Our target is a Moritella viscosa protein from the group of RTX toxins and related Ca2+-binding proteins.

Here is its sequence: MKLNKQKTALALLAVTTLWGCAPTEEEKKQKEEEEKNRPSISLQSVGTITEPVNGATSFPTTVSLSKTAAAKVTVQYAITPLTASGGSDFEVKTGLIEIPAGTLNADIDVTVYGDNVDENDEKFIISLSSPTNANMGNASQVITIMA

And here is our starting antibody Fv, numbered sequentially along each chain: VH: QVQLQQSGADLVRPGASVKLSCTASGFTITRNYIHWVKQRPEQGLEWIGRIDPKNGNTKYAPKFQDKATLTADTSSNTAYLQLSSLTSEDTAVYYCGRIGRYSSWGQGTTLTVSS VL: DIVMTQSQKLMSTSVGDRVSITCKASQIVYTEVAWYQQKPGQSPKPLIYLASTRHTGVPDRFTGSGSGTDFTLTINNVQSDDLADYFCLQDFNDIYTFGAGTKLELK

Computed backbone of the complex, before any changes:
Amino acid sequence: MKLNKQKTALALLAVTTLWGCAPTEEEKKQKEEEEKNRPSISLQSVGTITEPVNGATSFPTTVSLSKTAAAKVTVQYAITPLTASGGSDFEVKTGLIEIPAGTLNADIDVTVYGDNVDENDEKFIISLSSPTNANMGNASQVITIMA
Amino acid sequence: QVQLQQSGADLVRPGASVKLSCTASGFTITRNYIHWVKQRPEQGLEWIGRIDPKNGNTKYAPKFQDKATLTADTSSNTAYLQLSSLTSEDTAVYYCGRIGRYSSWGQGTTLTVSS
Amino acid sequence: DIVMTQSQKLMSTSVGDRVSITCKASQIVYTEVAWYQQKPGQSPKPLIYLASTRHTGVPDRFTGSGSGTDFTLTINNVQSDDLADYFCLQDFNDIYTFGAGTKLELK
Repeated sequence: MKLNKQKTALALLAVTTLWGCAPTEEEKKQKEEEEKNRPSISLQSVGTITEPVNGATSFPTTVSLSKTAAAKVTVQYAITPLTASGGSDFEVKTGLIEIPAGTLNADIDVTVYGDNVDENDEKFIISLSSPTNANMGNASQVITIMA
Repeated sequence: QVQLQQSGADLVRPGASVKLSCTASGFTITRNYIHWVKQRPEQGLEWIGRIDPKNGNTKYAPKFQDKATLTADTSSNTAYLQLSSLTSEDTAVYYCGRIGRYSSWGQGTTLTVSS
Repeated sequence: DIVMTQSQKLMSTSVGDRVSITCKASQIVYTEVAWYQQKPGQSPKPLIYLASTRHTGVPDRFTGSGSGTDFTLTINNVQSDDLADYFCLQDFNDIYTFGAGTKLELK
């Protein structure tokens, strides 16, 4: 309870107002149990992708829950450059992944481009953010395009 | 097979510039980044920078941004490291090489800067 | 710049021992770490890339491990030929950095 708020009613409502503004021990315990029972959402490791000889190739990268959830799980994703050039080595994109209630995973399609011009291994990153109805597990990985 | 042959040892005066060479055989340099590394006597390895010989694009460690210039000549399959305004701090062995999966290194060039 | 710290500058060992050389990055570099061996008067020799993948011809007694910020090169059954300087390198972004090195010597 903030002292500057209740000067005229301080003594009368102090006890009940104090407990009414803060969560009870029972409410704290219930919230902690709900968070403990939430699944974790993680990127499954890929590590490397082989550059196609020419053109474009799409590879799935899997987003997985540790267990099924009672409600739909969502998470934002981003595919962004490190050493690789967006548009020429891979497709830069963002989006939302939805995992329906009772299911365990969904895929992000990752597109890489090849022209077999050089043997430089280039890198980009996939990241997750802002999960709903899940706790964040492994949130990012670097992918190396093997030439 | 694969070889990166570096230019011979050089003795230069302070304030001068020098251009070190690195010629590849067994692969075409346009297929890989060429990295340059400095090693002072009884010291560790310092990454100077790299060049993409295909297009001439370079990246440098901040410490070397105003000291080193990387170039390549694809017709001679050769990468170059130019060092300017030489001081005794530039006395070192300089290596060229590839980093990562195809890692391979030249034999090193000893540069001595002495008055 | 990402700093790569090899806290042990000198390690003494015996033939047949197991030795672990550590390297710590100042920020997360995922698995983007390589290890190099250098003997006196020689150029660096590649051992490991992507934290744990051995280069062709590297004996399997050399193993790399770690991710994130903490990395280890382990040498099992040390041989006299393994006495050298060992350097980690981060190649996570466009600006690469080496650790200061760890010298391995016989006791």

All the structures and binding effects we discuss are computed, and none has been tested by experiment.

## Mutant 1: light F92L

It is through light F92L that we first modify the binder, and its predicted affinity rises sharply. In CDR-L3, the phenylalanine rests against target L82 and V142. Leucine keeps the contact with L82 and eases off V142, while light N93 comes to lie against target L82. Perhaps a smaller hydrophobic side chain lets the loop settle better. This mutant becomes the reference, the best design so far, on which we build.

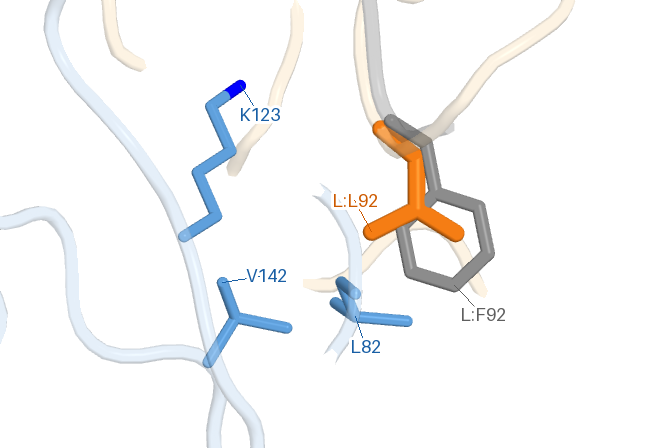
Light F92L is shown near target L82, K123 and V142, with the old side chain gray, the new one orange and target residues blue. Only one of the repeated predictions is pictured each time, with dashes for its possible hydrogen bonds; the text follows the consensus of the predictions, so the two can differ.

## Mutant 2: light N93Y

Versus the reference, light N93Y is predicted to bind far worse. Tyrosine touches target L82 just as asparagine does, and light L92 even gains contact with target V142. These contacts don't explain the loss. We keep the asparagine.

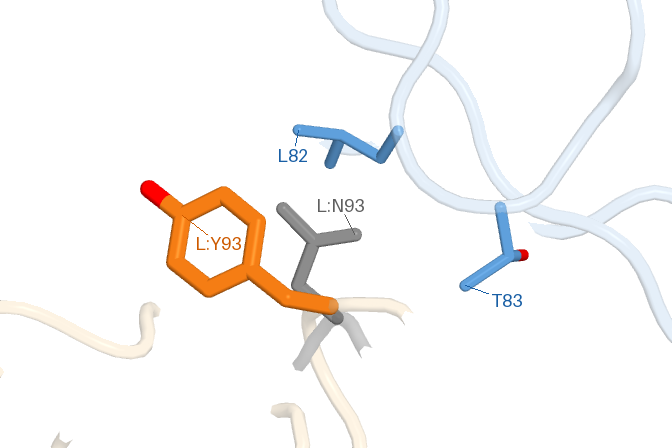
Here is light N93Y, beside target L82 and T83.

## Mutant 3: light D94F

Bearing light D94F, the binder is expected to hold the target more strongly. Aspartate only grazes target T83, whereas phenylalanine lies against it. A nonpolar ring plausibly suits the threonine's methyl group and the neighboring target L82 better than a charge does. The edit joins the reference.

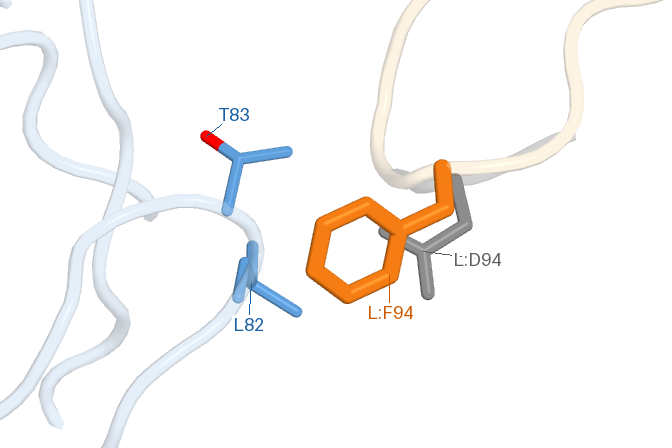
Light D94F appears with target L82 and T83.

## Mutant 4: heavy G100T

What heavy G100T does to modeled binding is weaken it greatly. Neither residue makes a lasting contact with the target from this spot in CDR-H3, so the contacts offer no explanation. Replacing glycine might alter the shapes the loop can take. The reference stands.

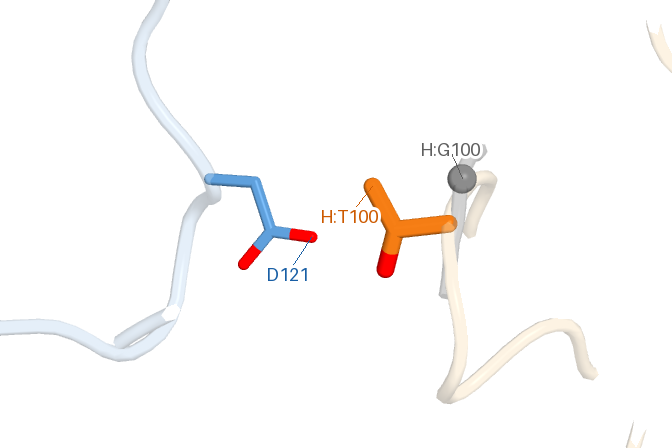
We see heavy G100T together with target D121.

## Mutant 5: light L92R

With light L92R as the edit, predicted affinity falls steeply. In the reference, this leucine just brushes target L82, T83, K123 and V142. The mutant has no reliable modeled pose, so we can only infer that a long, positive side chain is unwelcome beside hydrophobic residues and a lysine. Leucine stays.

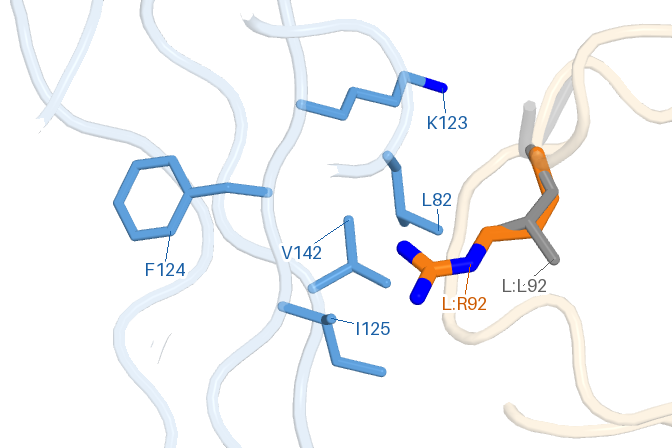
Light L92R is overlaid on the reference pose, among target L82, K123, F124, I125 and V142.

## Mutant 6: heavy Y33T and light E32L

Compared with the reference, heavy Y33T plus light E32L is computed to bind far worse. Heavy Y33 lies against target N120 and E122, hydrogen bonding to E122 and, through its backbone, to N120. Light E32 touches target V142 and forms a salt bridge with target K123, which leucine cannot do. The mutant's placement is uncertain, and we can't divide the blame. Neither edit is kept.

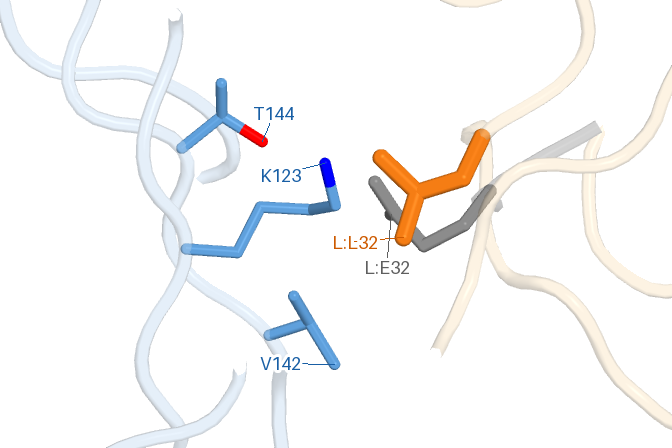
Of the pair, light E32L is shown, with target K123, V142 and T144.

## Mutant 7: light Y30M

Carrying light Y30M, the binder is predicted to bind much less strongly. This CDR-L1 tyrosine spreads over target strand residues I125, S140, Q141 and V142, and hydrogen bonds to S140. Methionine yields no trustworthy pose, but it lacks both the flat ring and the hydroxyl, and either could matter. We retain tyrosine.

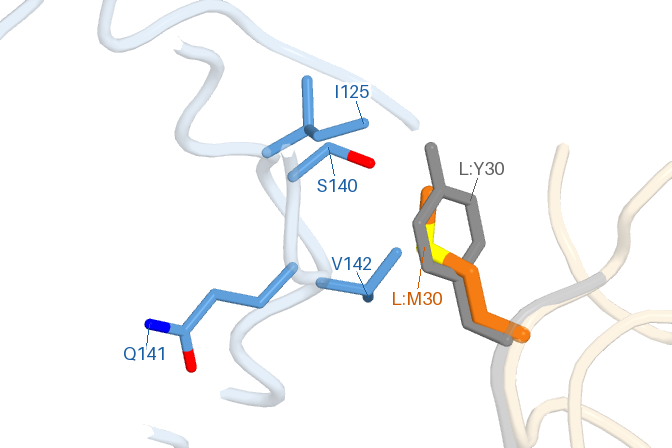
Light Y30M is drawn with target I125, S140, Q141 and V142.

## Mutant 8: light Y30T

What light Y30T does to computed binding is weaken it severely. Again, the mutant cannot be placed with confidence. Threonine has a hydroxyl, but is probably too short to cover the strands and reach target S140 as tyrosine does. The reference is unchanged.

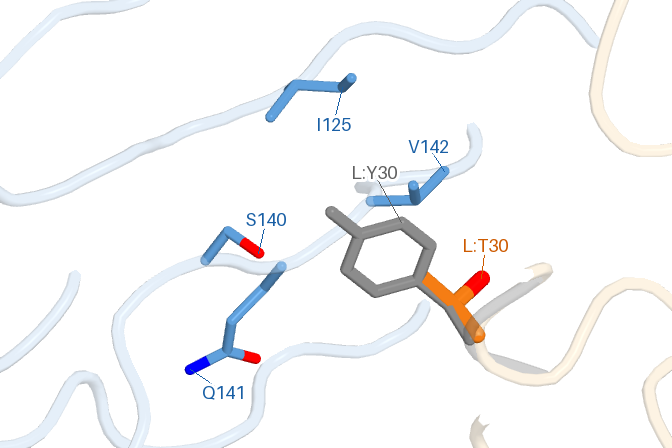
Here light Y30T appears by target I125, S140, Q141 and V142.

## Mutant 9: heavy G100T and heavy Y102R

It is through heavy G100T and heavy Y102R together that the binder now changes, and its predicted affinity rises. Heavy T100 still has no stable target contact. At heavy 102, tyrosine simply leans on target E119; arginine does that and also hydrogen bonds to the backbones of target E119 and A147. Meanwhile, heavy R31 gains hydrogen bonds to the backbones of target N116 and V117, and heavy R98 gains a salt bridge with target E119.

Remember that heavy G100T alone does badly on this same reference. That points to the arginine, whose charge and hydrogen bond donors probably suit this acidic target loop. Both edits enter the reference.

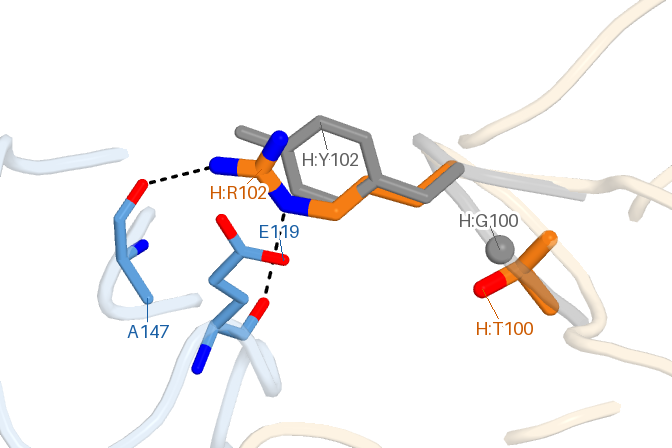
Heavy Y102R and G100T are shown with target E119 and A147.

## Mutant 10: heavy R98V

Against the new reference, heavy R98V is expected to bind far worse. The salt bridge with target E119 disappears, and valine finds no lasting contact in its place. CDR-H1 suffers too: heavy R31 loses its hydrogen bond to target N116, heavy N32 its hydrogen bond to target E119, and heavy Y33 its packing against target E122. The arginine seems to support a whole network, and it stays.

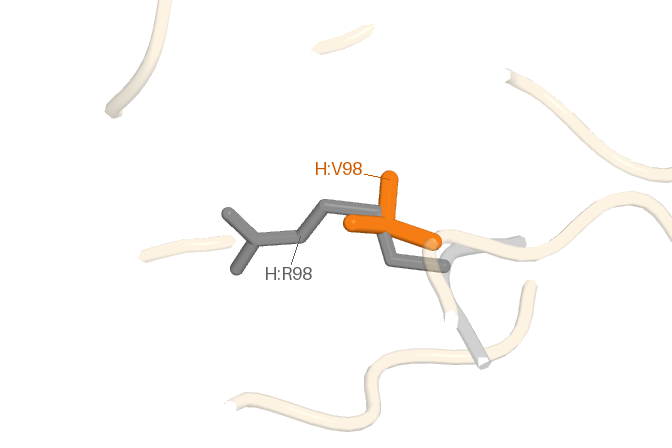
For heavy R98V, the old binder is overlaid on the new pose, with no target residue near enough to draw.

## Mutant 11: light L92W

Bearing light L92W, the binder binds less strongly in the prediction. Leucine only skims the target, while tryptophan presses against target L82. So closer contact need not help. Leucine now outdoes both phenylalanine and tryptophan, which suggests a preference for modest size, and we keep it.

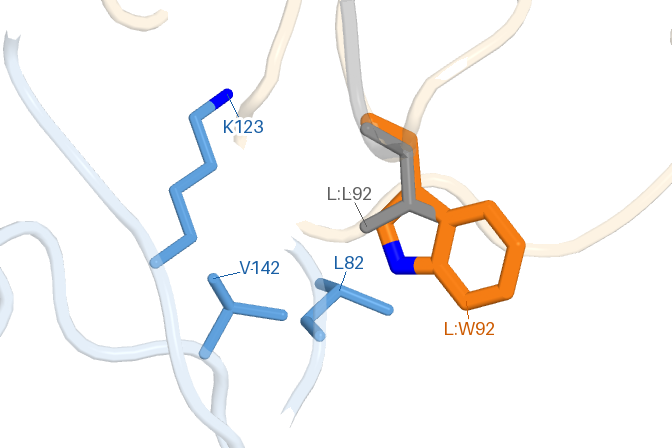
We see light L92W beside target L82, K123 and V142.

## Mutant 12: heavy R31L and heavy Y33N

What heavy R31L and heavy Y33N do to predicted binding is leave it about as it is. Leucine gives up the hydrogen bonds to target N116 and V117, but keeps the packing and the backbone-to-backbone bond with target E119. Asparagine loses target E122, while keeping the contacts with target N120 and adding a hydrogen bond there. Heavy R102 also gains a salt bridge with target E119. Gains may offset losses, and the reference remains as it was.

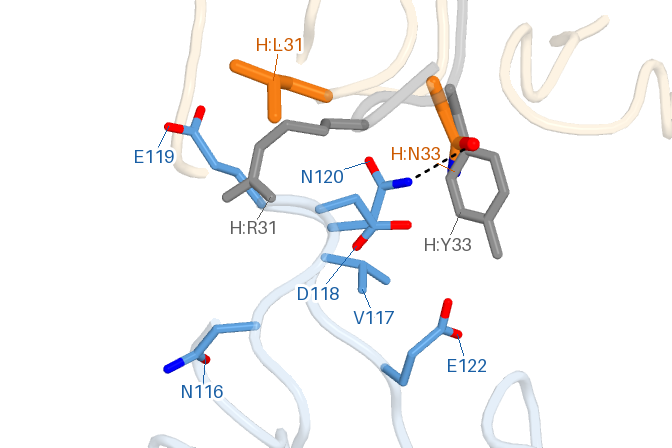
Heavy R31L and Y33N appear with target N116 through N120, and E122.

## Mutant 13: light D91Y

We modify the binder through light D91Y, and its computed affinity drops sharply. Aspartate holds target K123 by a salt bridge and a backbone hydrogen bond. We have no dependable pose for tyrosine, but losing the charge and adding bulk are both plausible causes. Aspartate stays.

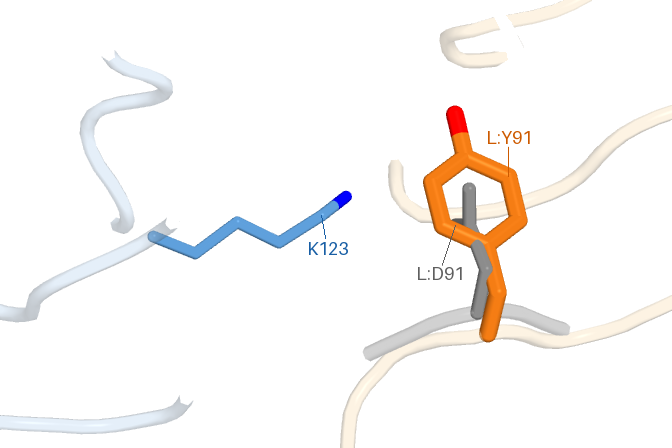
Light D91Y is superimposed on the reference pose, next to target K123.

## Mutant 14: heavy R102G

Versus the reference, heavy R102G is predicted to bind far worse. Glycine keeps none of arginine's contacts with target E119 and A147, and heavy R31 loses its hydrogen bonds to target N116, V117 and E119. Light F94 picks up target D121 and K123, apparently without making up the difference. This supports the arginine's role as an anchor, and we retain it.

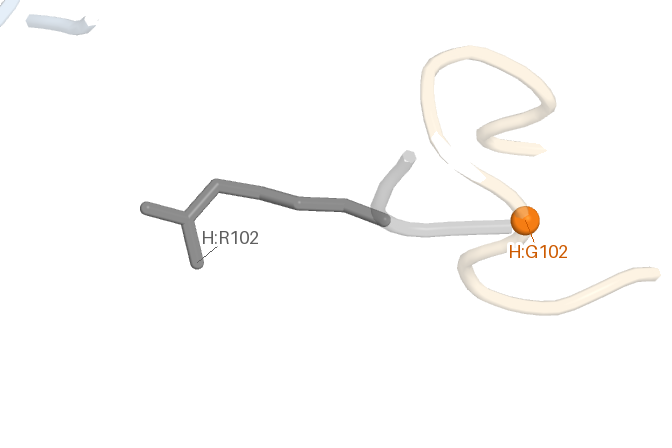
Heavy R102G is shown with the old binder placed on the new pose and no target residue within drawing range.

## Mutant 15: heavy R101K and light Y30I

Carrying heavy R101K and light Y30I, the binder is expected to bind much less strongly. Heavy R101 forms a salt bridge with target D121, rests on M146 and hydrogen bonds to the backbone of A147. Lysine, despite its matching charge, merely grazes target T48. Light I30 still covers target S140 through V142, but loses I125 and the hydrogen bond to S140.

The whole pose shifts, with heavy R102 now pairing with target D121 and heavy R31 losing its hydrogen bonds to the target backbone. Either edit could be responsible, and we keep neither.

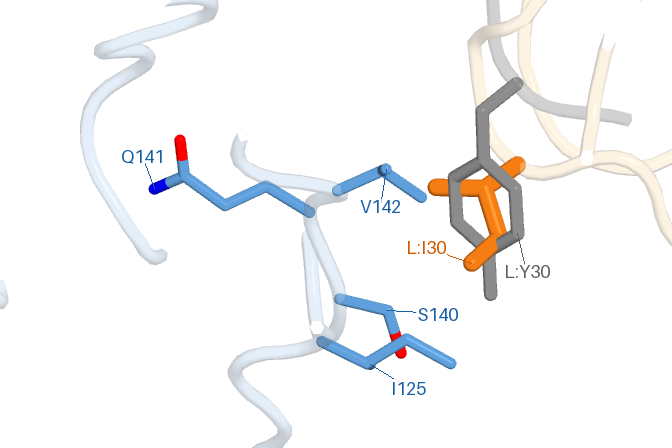
Light Y30I is drawn beside target I125, S140, Q141 and V142.

## What this target wants

Our best design is mutant 9, with light F92L and D94F and heavy G100T and Y102R. It is predicted to bind far better than the start, and its modeled interface is a confident one.

Here is its sequence: VH: QVQLQQSGADLVRPGASVKLSCTASGFTITRNYIHWVKQRPEQGLEWIGRIDPKNGNTKYAPKFQDKATLTADTSSNTAYLQLSSLTSEDTAVYYCGRITRRSSWGQGTTLTVSS VL: DIVMTQSQKLMSTSVGDRVSITCKASQIVYTEVAWYQQKPGQSPKPLIYLASTRHTGVPDRFTGSGSGTDFTLTINNVQSDDLADYFCLQDLNFIYTFGAGTKLELK

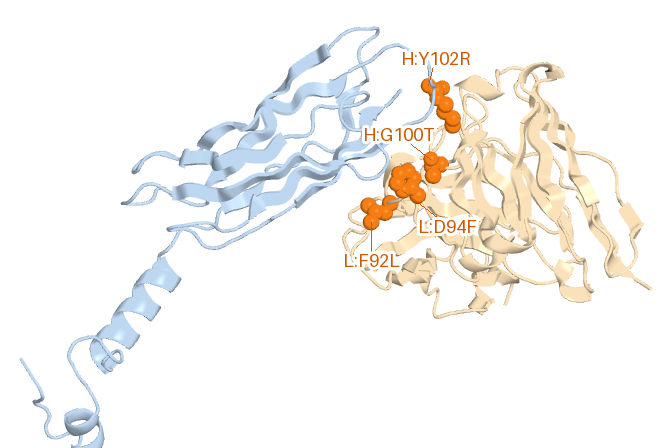
The whole final complex has the target in pale blue, the binder in pale orange and the changed side chains as orange spheres.

Facing the target's acidic loop, around E119 and D121, the predictions favor arginines at heavy 98, 101 and 102, though heavy 101 is tested only in a pair. Heavy T100 is supported only alongside heavy R102. Heavy K54 pairs with target D118 but is untested. Heavy 31 and 33 allow some freedom, accepting leucine and asparagine together while their own backbones stay bonded to the target.

On the light chain, the predictions favor tyrosine at 30 across the target's strands, and acidic side chains at 91 and probably 32 to meet target K123. Near target L82 and T83, they favor a modest hydrophobic residue, leucine, at light 92, asparagine over tyrosine at light 93, and phenylalanine at light 94.

They argue against aromatic bulk or positive charge at light 92, against giving up the ring at light 30 or the acid at light 91, and against trading the arginines at heavy 98 and 102 for small, uncharged residues.